# Side-chain swaps in a minibinder for the ribonuclease P protein

The target was the ribonuclease P protein component from Ignatzschineria.

Target sequence: MDSFRFERTKRLLTAKDYQIVFASNQSFKDRDFLILVRKQLSSEHIEISSDITLGVPRLGLAVSKKNFKRAVDRNLIKRVIRESFRLHQQDLVGLDIVVMSRSTTNVKDSNRLHQSLTRHWAQIIKATKE

Starting binder sequence: DEAARLFDEFADRVVRNDPTPASRRVMFAFHQAVHMGPFTPEVLEVVRENYPYLSPELKEIADRLLEALRREAAAQ

This is the structural model for those sequences.
């Protein structure tokens, strides 16, 4: 029942983790987000360690300080992303995901941000499960 | 901000039209410079090393983005 919790093992932690996703991915975008998705099993060694659980989805956040100078705005965007990821994580097994804010991200409308992410998860699931 | 807007433009071109190893390495370098940390000599070297392999359109955007990042660094 605790599979919806956002844990350290569900995070991209290092610059190398991000670099790997940027180097080879499928991308999904709208005016609010750019999302990069990489299958953990595609072309890389399966990493099995105490810090990395095979198949557990991992999320990295890239919310721009330059676009959103107020910390409260950045934290709101991050919270929306983390909440949406947590709610959909069972459908995202085996994926490493980077979610990036854009200059056009509408921080004043969290419902729109949630709707955008929900559409993207559906697109991602279709693209990676088929 | 001009640097962040130019990064969005660069990233859109890469993901839509020009997803090569070189363009993706430069995209990551700019992402680090714009969103994650300071504009460093290491970032500049990645851009310089991969620049010859970028399309003309990406080269133009990269030039403007480097200029914007240099102006921001000088203003600090």
């Amino acid at each position: 029942m605790d599979s919806f919790r956002f844990e350290r093992t569900k995070r991209l932690l290092t610059a190398k983790d991000y670099q790997i996703v940027f180097a080879s991915n499928q991308s999904f975008k709208d005016r609010d987000f750019l999302i990069l998705v990489r299958k953990q099993l595609s072309s890389e060694h399966i990493e099995i360690s105490s810090d990395i659980t095979l198949g557990v989805p991992r999320l990295g956040l890239a919310v721009s300080k330059k676009n959103f100078k107020r910390a409260v705005d950045r934290n709101l965007i991050k919270r929306v992303i983390r909440e949406s990821f947590r709610l959909h994580q069972q459908d995202l097994v085996g994926l490493d995901i980077v979610v990036m804010s854009r200059s056009t991200t509408n921080v004043k409308d969290s419902n729109r941000l949630h709707q955008s992410l929900t559409r993207h998860w559906a697109q991602i699931i279709k693209a990676t499960k088929e | 901000d001009e640097a962040a807007r130019l990064f969005d433009e660069f990233a859109d071109r890469v993901v839509r039209n020009d997803p090569t190893p070189a363009s993706r390495r430069v995209m990551f370098a700019f992402h680090q410079a714009v969103h994650m940390g300071p504009f460093t000599p290491e970032v500049l070297e990645v851009v310089r090393e991969n620049y010859p392999y970028l399309s003309p359109e990406l080269k133009e955007i990269a030039d403007r983005l480097l200029e914007a990042l240099r102006r921001e660094a000088a203003a600090q």

All structures and binding effects described here were predicted by computation, and none was measured.

## The two contact helices and the Lys66 loop

The first design made the swap Phe28→Ile in binder helix 2, where the phenylalanine had rested against the target's Tyr18, Gln19 and Phe22. Computed binding went down sharply, and the binder could not be placed reliably. A smaller, branched side chain probably could not cover this aromatic patch as the ring had.

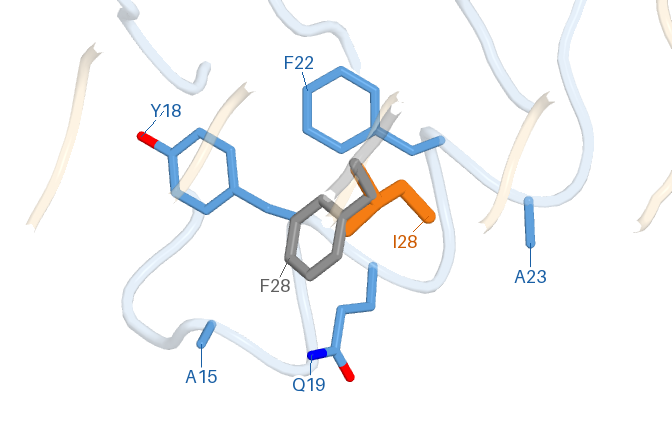
Phe28→Ile near the target's Tyr18, Gln19 and Phe22, with the old side chain gray, the new one orange and target residues blue. Dashes in these pictures mark polar contacts in a single prediction; the discussion ignores those that don't recur across predictions.

The starting sequence remained the incumbent, the best design so far and the basis for the next. Asp12→Gln, in helix 1, changed a residue that touched the target's Lys29 and formed a salt bridge with its Arg102. The predicted effect was strongly negative, with no dependable model of the complex. Glutamine is polar but neutral, which suggested that charge mattered between these basic residues.

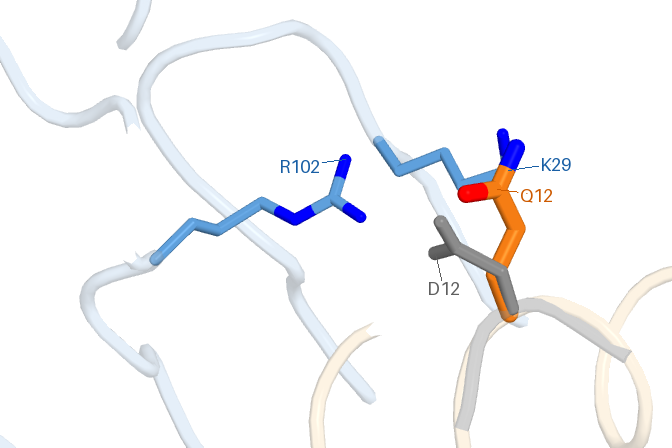
Asp12→Gln, overlaid on the earlier design's pose, with the target's Lys29 and Arg102.

Ala4→Arg lengthened a helix 1 residue that only grazed the target's Ser64, Lys66 and Asn67. Computed binding went down. The binder's placement became uncertain, so crowding and repulsion from the target's Lys66 were only possible explanations.

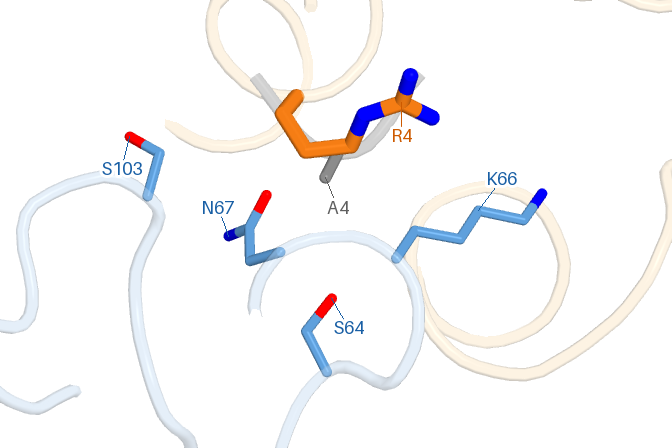
Ala4→Arg beside the target's Ser64, Lys66, Asn67 and Ser103.

Leu69→Asp altered a helix 4 position that had no consistent contact with the target. The predicted effect was positive, and this design became the incumbent. The aspartate made no consistent contact either, although binder Ala4 now lay against the target's Asn67. The contacts did not clearly explain the gain, but attraction to the target's nearby Lys66 may have contributed.

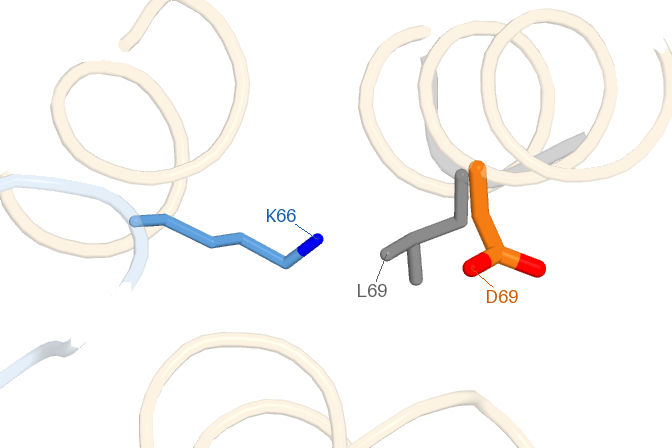
Leu69→Asp with the target's Lys66.

## The strand around Lys29

Arg16→Asp reversed the charge of a helix 1 residue that pressed against the target's Lys29, holding two positive groups close together. Computed binding went up substantially, and the swap was kept. Asp16 formed a salt bridge with that lysine, while binder Ala4 lost its contact with the target's Asn67. Turning repulsion into attraction was the likely source of the gain.

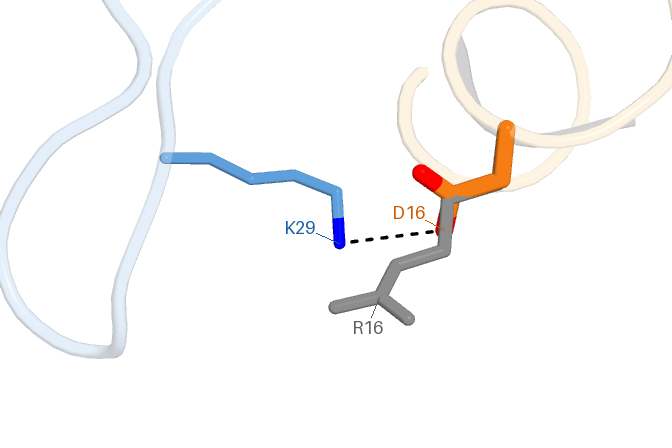
Arg16→Asp next to the target's Lys29.

The next design combined Asp12→Met with His31→Arg. The aspartate had engaged the target's Lys29 and Arg102, and the histidine, in helix 2, its Phe22. Together the swaps had a large negative predicted effect. Met12 touched the target's Lys29, Leu34 and Arg102 without a salt bridge, and Arg31 still met its Phe22. Binder Asp8 also lost a hydrogen bond to the target's Ser103 backbone. The missing charge pair was a plausible cause, but the swaps could not be judged separately.

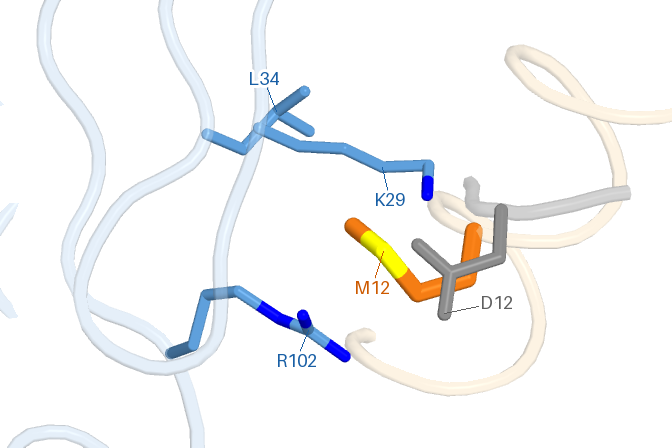
Asp12→Met among the target's Lys29, Leu34 and Arg102.

Val15→Pro replaced a helix 1 side chain that lay across the target's Ser27 and Lys29. Computed binding fell steeply. Proline made no lasting contact, and the bridge from binder Asp16 to the target's Lys29 disappeared. Lacking a backbone amide hydrogen, proline probably distorted the helix and displaced its neighbor.

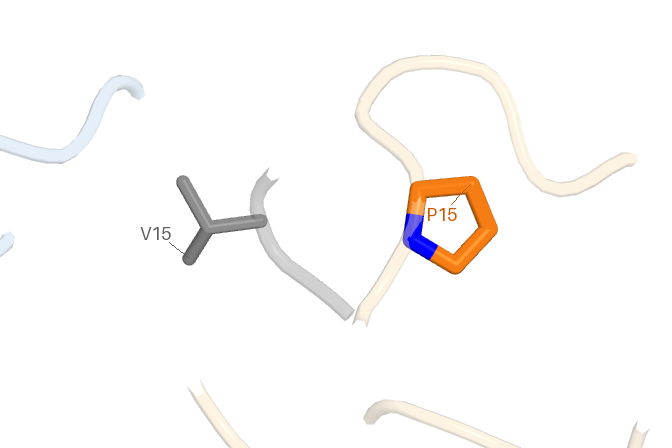
Val15→Pro, with the old binder overlaid on the new pose and no target residue near enough to be drawn.

## The aromatic patch and its surroundings

Met36→Phe put a ring at a helix 2 position with no regular partner on the target. Computed binding went up, making this design the incumbent. Phe36 settled against the target's Tyr18, and binder His35 gained contacts with the target's Ala62 and Met100. The rigid ring seemed to extend the hydrophobic interface where flexible methionine had not.

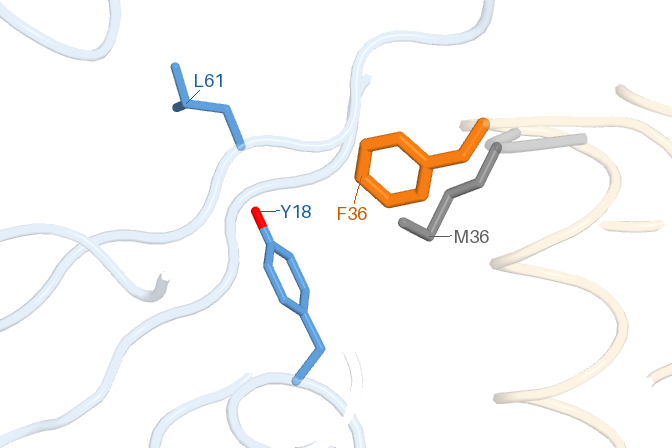
Met36→Phe with the target's Tyr18 and Leu61.

In helix 1, Ala11→Arg changed a residue that just brushed the target's Leu34. The predicted effect was negative and large. No trustworthy binding arrangement emerged; a long, charged side chain may not have fitted so close to the target's sheet and its Arg102.

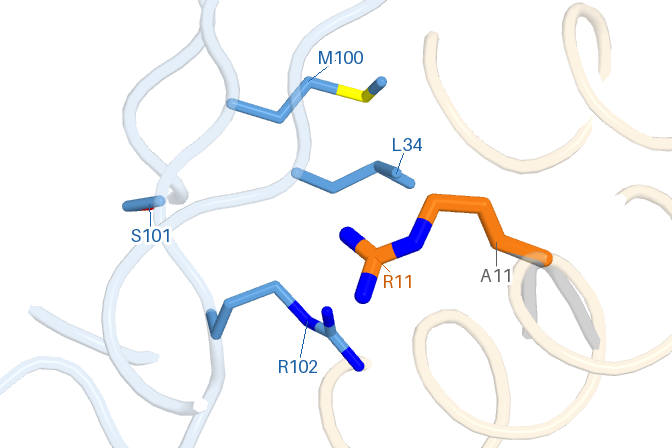
Ala11→Arg, overlaid on the earlier design's pose, with the target's Leu34, Met100, Ser101 and Arg102.

Asp1→Tyr modified the binder's first residue, which leaned on the target's Lys66. Computed binding went down. Tyrosine kept that contact and added a hydrogen bond to the lysine, but binder Ala3 lost touch with it, and binder His35 left the target's Ala62 and Met100. These losses may have outweighed the new bond.

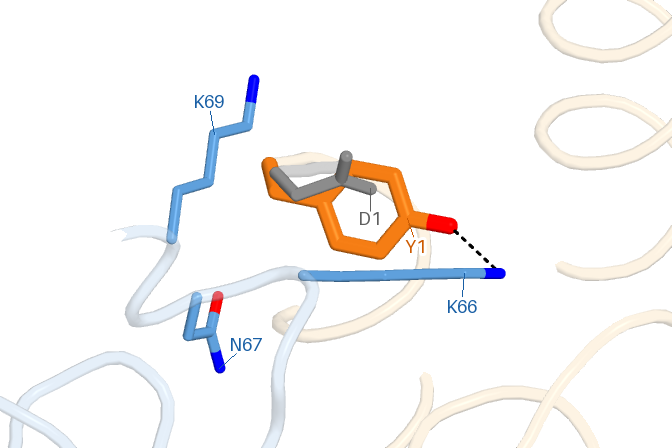
Asp1→Tyr near the target's Lys66, Asn67 and Lys69.

His31→Trp enlarged the helix 2 ring that sat against the target's Phe22. A large drop in computed binding followed. Tryptophan reached the target's Tyr18 and Ala62 as well as Phe22. Binder His35 gained a hydrogen bond to the target's Ser64 but lost its contact with Ala62, and binder Phe7 came away from the target's Met100. The bulkier ring probably won its contacts by unsettling the surrounding packing.

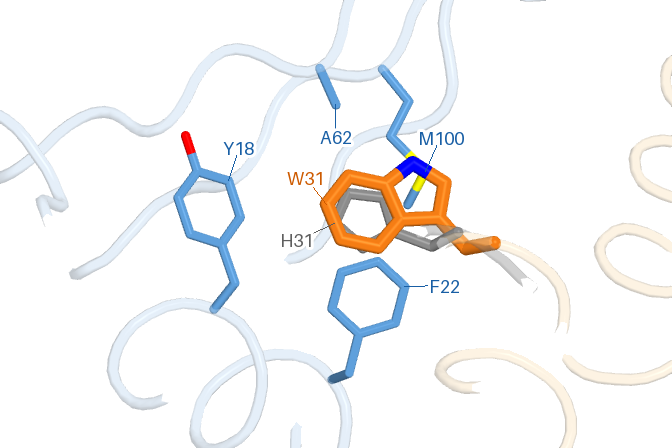
His31→Trp among the target's Tyr18, Phe22, Ala62 and Met100.

## The Arg102 site and the Ala23 edge

Asp12→Tyr placed an aromatic ring where the aspartate had touched the target's Lys29 and paired with its Arg102. The predicted effect was strongly negative. Tyrosine touched both residues but formed no salt bridge. Binder Val15 and Asp16 gained some packing, while binder Ala3 and His35 lost some. Surface contact apparently could not stand in for charge at this position.

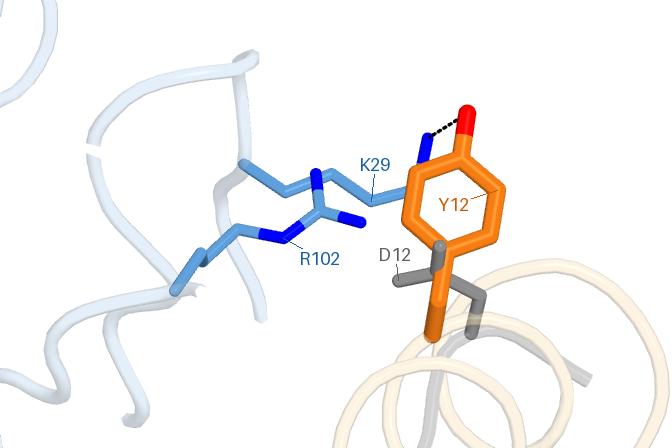
Asp12→Tyr with the target's Lys29 and Arg102.

Another design paired Asp12→Lys, at the same salt bridge, with Arg24→His in helix 2. The arginine had touched the target's Ala23 and hydrogen-bonded to its backbone. Computed binding went far down, and the complex had no reliable geometry. A lysine facing the target's Lys29 and Arg102 would be expected to repel them, although the histidine may also have contributed.

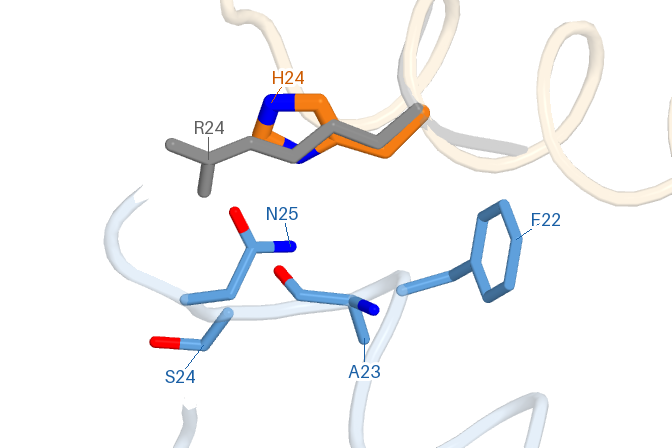
Arg24→His, overlaid on the earlier design's pose, with the target's Phe22, Ala23, Ser24 and Asn25.

## The Ala62–Met100 surface and its flanks

His35→Gly and Phe36→Met were made together in helix 2. The histidine had covered the target's Ala62, Ser64 and Met100, and the phenylalanine its Tyr18. The pair had a large negative predicted effect. Gly35 only skimmed the target's Lys65 and Lys66, and Met36 scarcely reached the latter. Removing both rings probably stripped away much of the local packing. The methionine undid an earlier gain, but the glycine's share was not isolated.

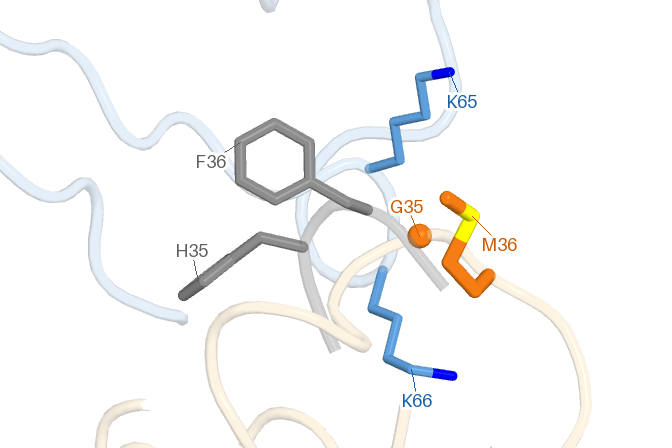
His35→Gly and Phe36→Met, with the old binder overlaid on the new pose, near the target's Lys65 and Lys66.

Asp1→Ser and His35→Tyr changed, respectively, the terminal residue against the target's Lys66 and the ring over its Ala62, Ser64 and Met100. Computed binding went up, and both swaps entered the incumbent. Ser1 kept the lysine contact and added a backbone hydrogen bond with the target's Asn67. Tyr35 retained the histidine's partners, reached the target's Val63 and hydrogen-bonded to its Ser101 backbone. Binder Asp8, Phe28 and His31 also gained contacts. Fuller coverage of the sheet, a better-anchored terminus or both could have produced the gain.

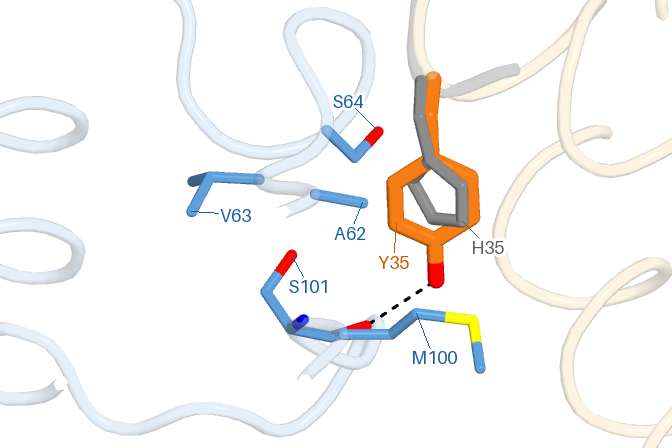
His35→Tyr with the target's Ala62, Val63, Ser64, Met100 and Ser101.

Tyr35→Asp put a short acid in place of the ring that spanned the target's Ala62, Val63, Ser64 and Met100. The predicted effect was negative. Aspartate made only glancing contact with the target's Val63, Ser64 and Lys65, and binder Phe36 parted from the target's Ala62. A small, charged group seemed poorly matched to this largely nonpolar surface.

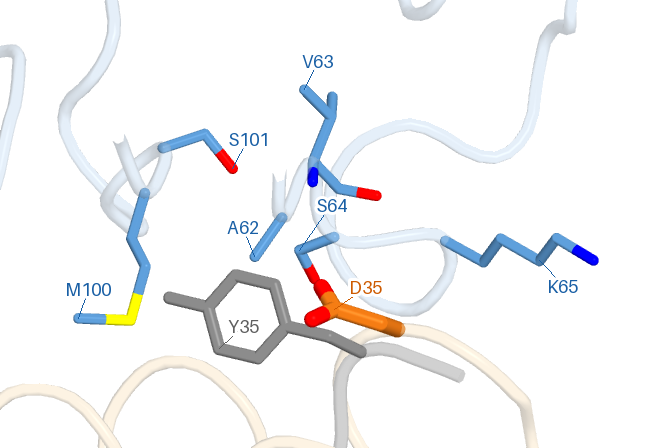
Tyr35→Asp near the target's Ala62, Val63, Ser64, Lys65 and Met100.

Arg24→Trp and Gln32→Trp introduced two large rings into helix 2. The arginine had hydrogen-bonded to the target's Ala23 backbone, while the glutamine hardly reached its Ala15. Computed binding went down. Trp24 lay against the target's Phe22, Asn25 and Leu36, and Trp32 against its Ala15 and Tyr18. The added packing did not explain the decline. The lost hydrogen bond or excess bulk may have mattered, but neither swap was tested alone.

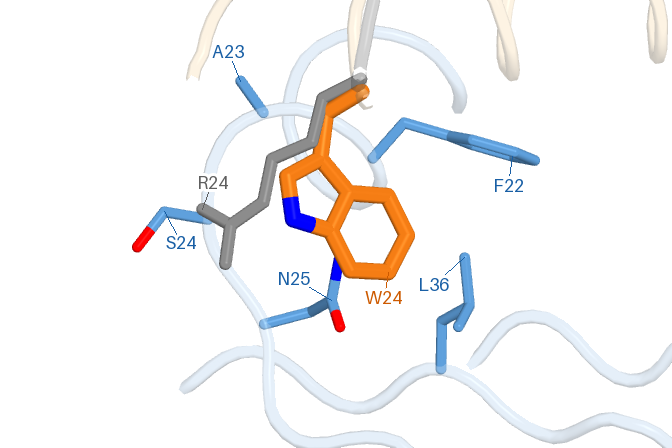
Arg24→Trp beside the target's Phe22, Ala23, Asn25 and Leu36.

Asp12→Thr substituted a small, neutral side chain for the acid that met the target's Lys29 and bridged to its Arg102. This swap had a negative predicted effect. Threonine still touched the lysine and hydrogen-bonded to the arginine, but binder Asp8 lost both its salt bridge and its backbone hydrogen bond with that arginine. A neutral hydrogen bond appeared to replace the charge pair only in part.

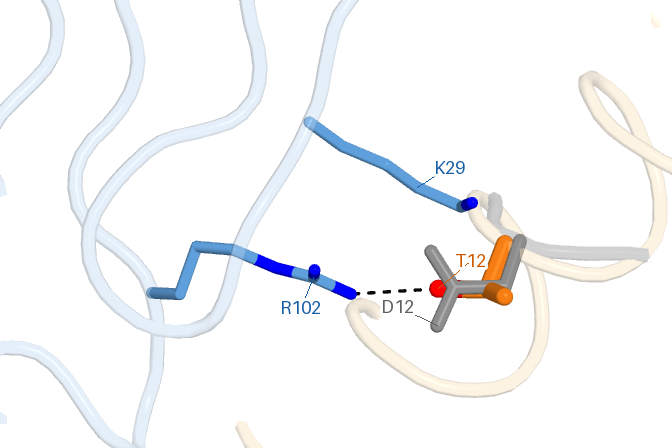
Asp12→Thr with the target's Lys29 and Arg102.

Tyr35→Phe removed the hydroxyl that bonded to the target's Ser101 backbone. Computed binding was essentially unchanged, and the incumbent kept its tyrosine. Phenylalanine preserved the packing against the target's Ala62, Val63, Ser64 and Met100, suggesting that the ring mattered more than the hydrogen bond.

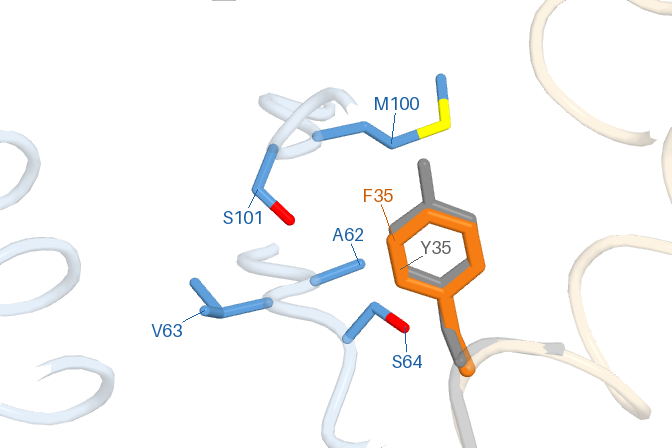
Tyr35→Phe with the target's Ala62, Val63, Ser64, Met100 and Ser101.

## The whole interface

The best design carried Asp1→Ser, Arg16→Asp, His35→Tyr, Met36→Phe and Leu69→Asp. Its computed binding was far above that of the start, and its interface was predicted with confidence.

Final binder sequence: SEAARLFDEFADRVVDNDPTPASRRVMFAFHQAVYFGPFTPEVLEVVRENYPYLSPELKEIADRLLEADRREAAAQ

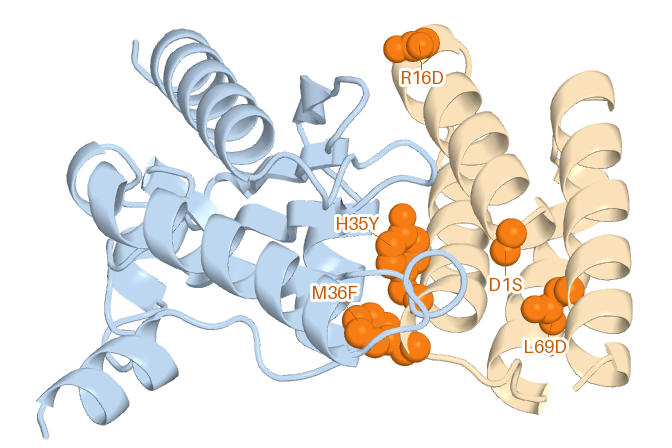
The final complex, with the target pale blue, the binder pale orange and side chains that differ from the start as orange spheres.

The predictions favored acidic side chains opposite the target's basic ones. Binder Asp8 and Asp12 paired with the target's Arg102, and binder Asp16 with its Lys29. In the final model, binder Asp69 and Glu72 both bridged to the target's Lys66. The evidence was strongest at position 16, where charge reversal gave the largest predicted gain, and at position 12, where every design lacking the aspartate fared worse. Asp8 and Glu72 were never varied.

The predictions also favored well-fitted rings on the target's nonpolar surfaces: binder Phe28 and Phe36 on the helix bearing Tyr18 and Phe22, and tyrosine or phenylalanine at binder position 35 over the target's Ala62 and Met100. Binder Phe7, Val15, Met27 and His31 supplied further packing. The changes to avoid, by these predictions, were removing the charge at binder position 12, losing the rings at 28 or 35, and placing arginine at 4 or 11 or proline at 15. Extra bulk needed the right site, since tyrosine at 1, tryptophan at 31 and the tryptophan pair at 24 and 32 all made new contacts yet lowered computed binding.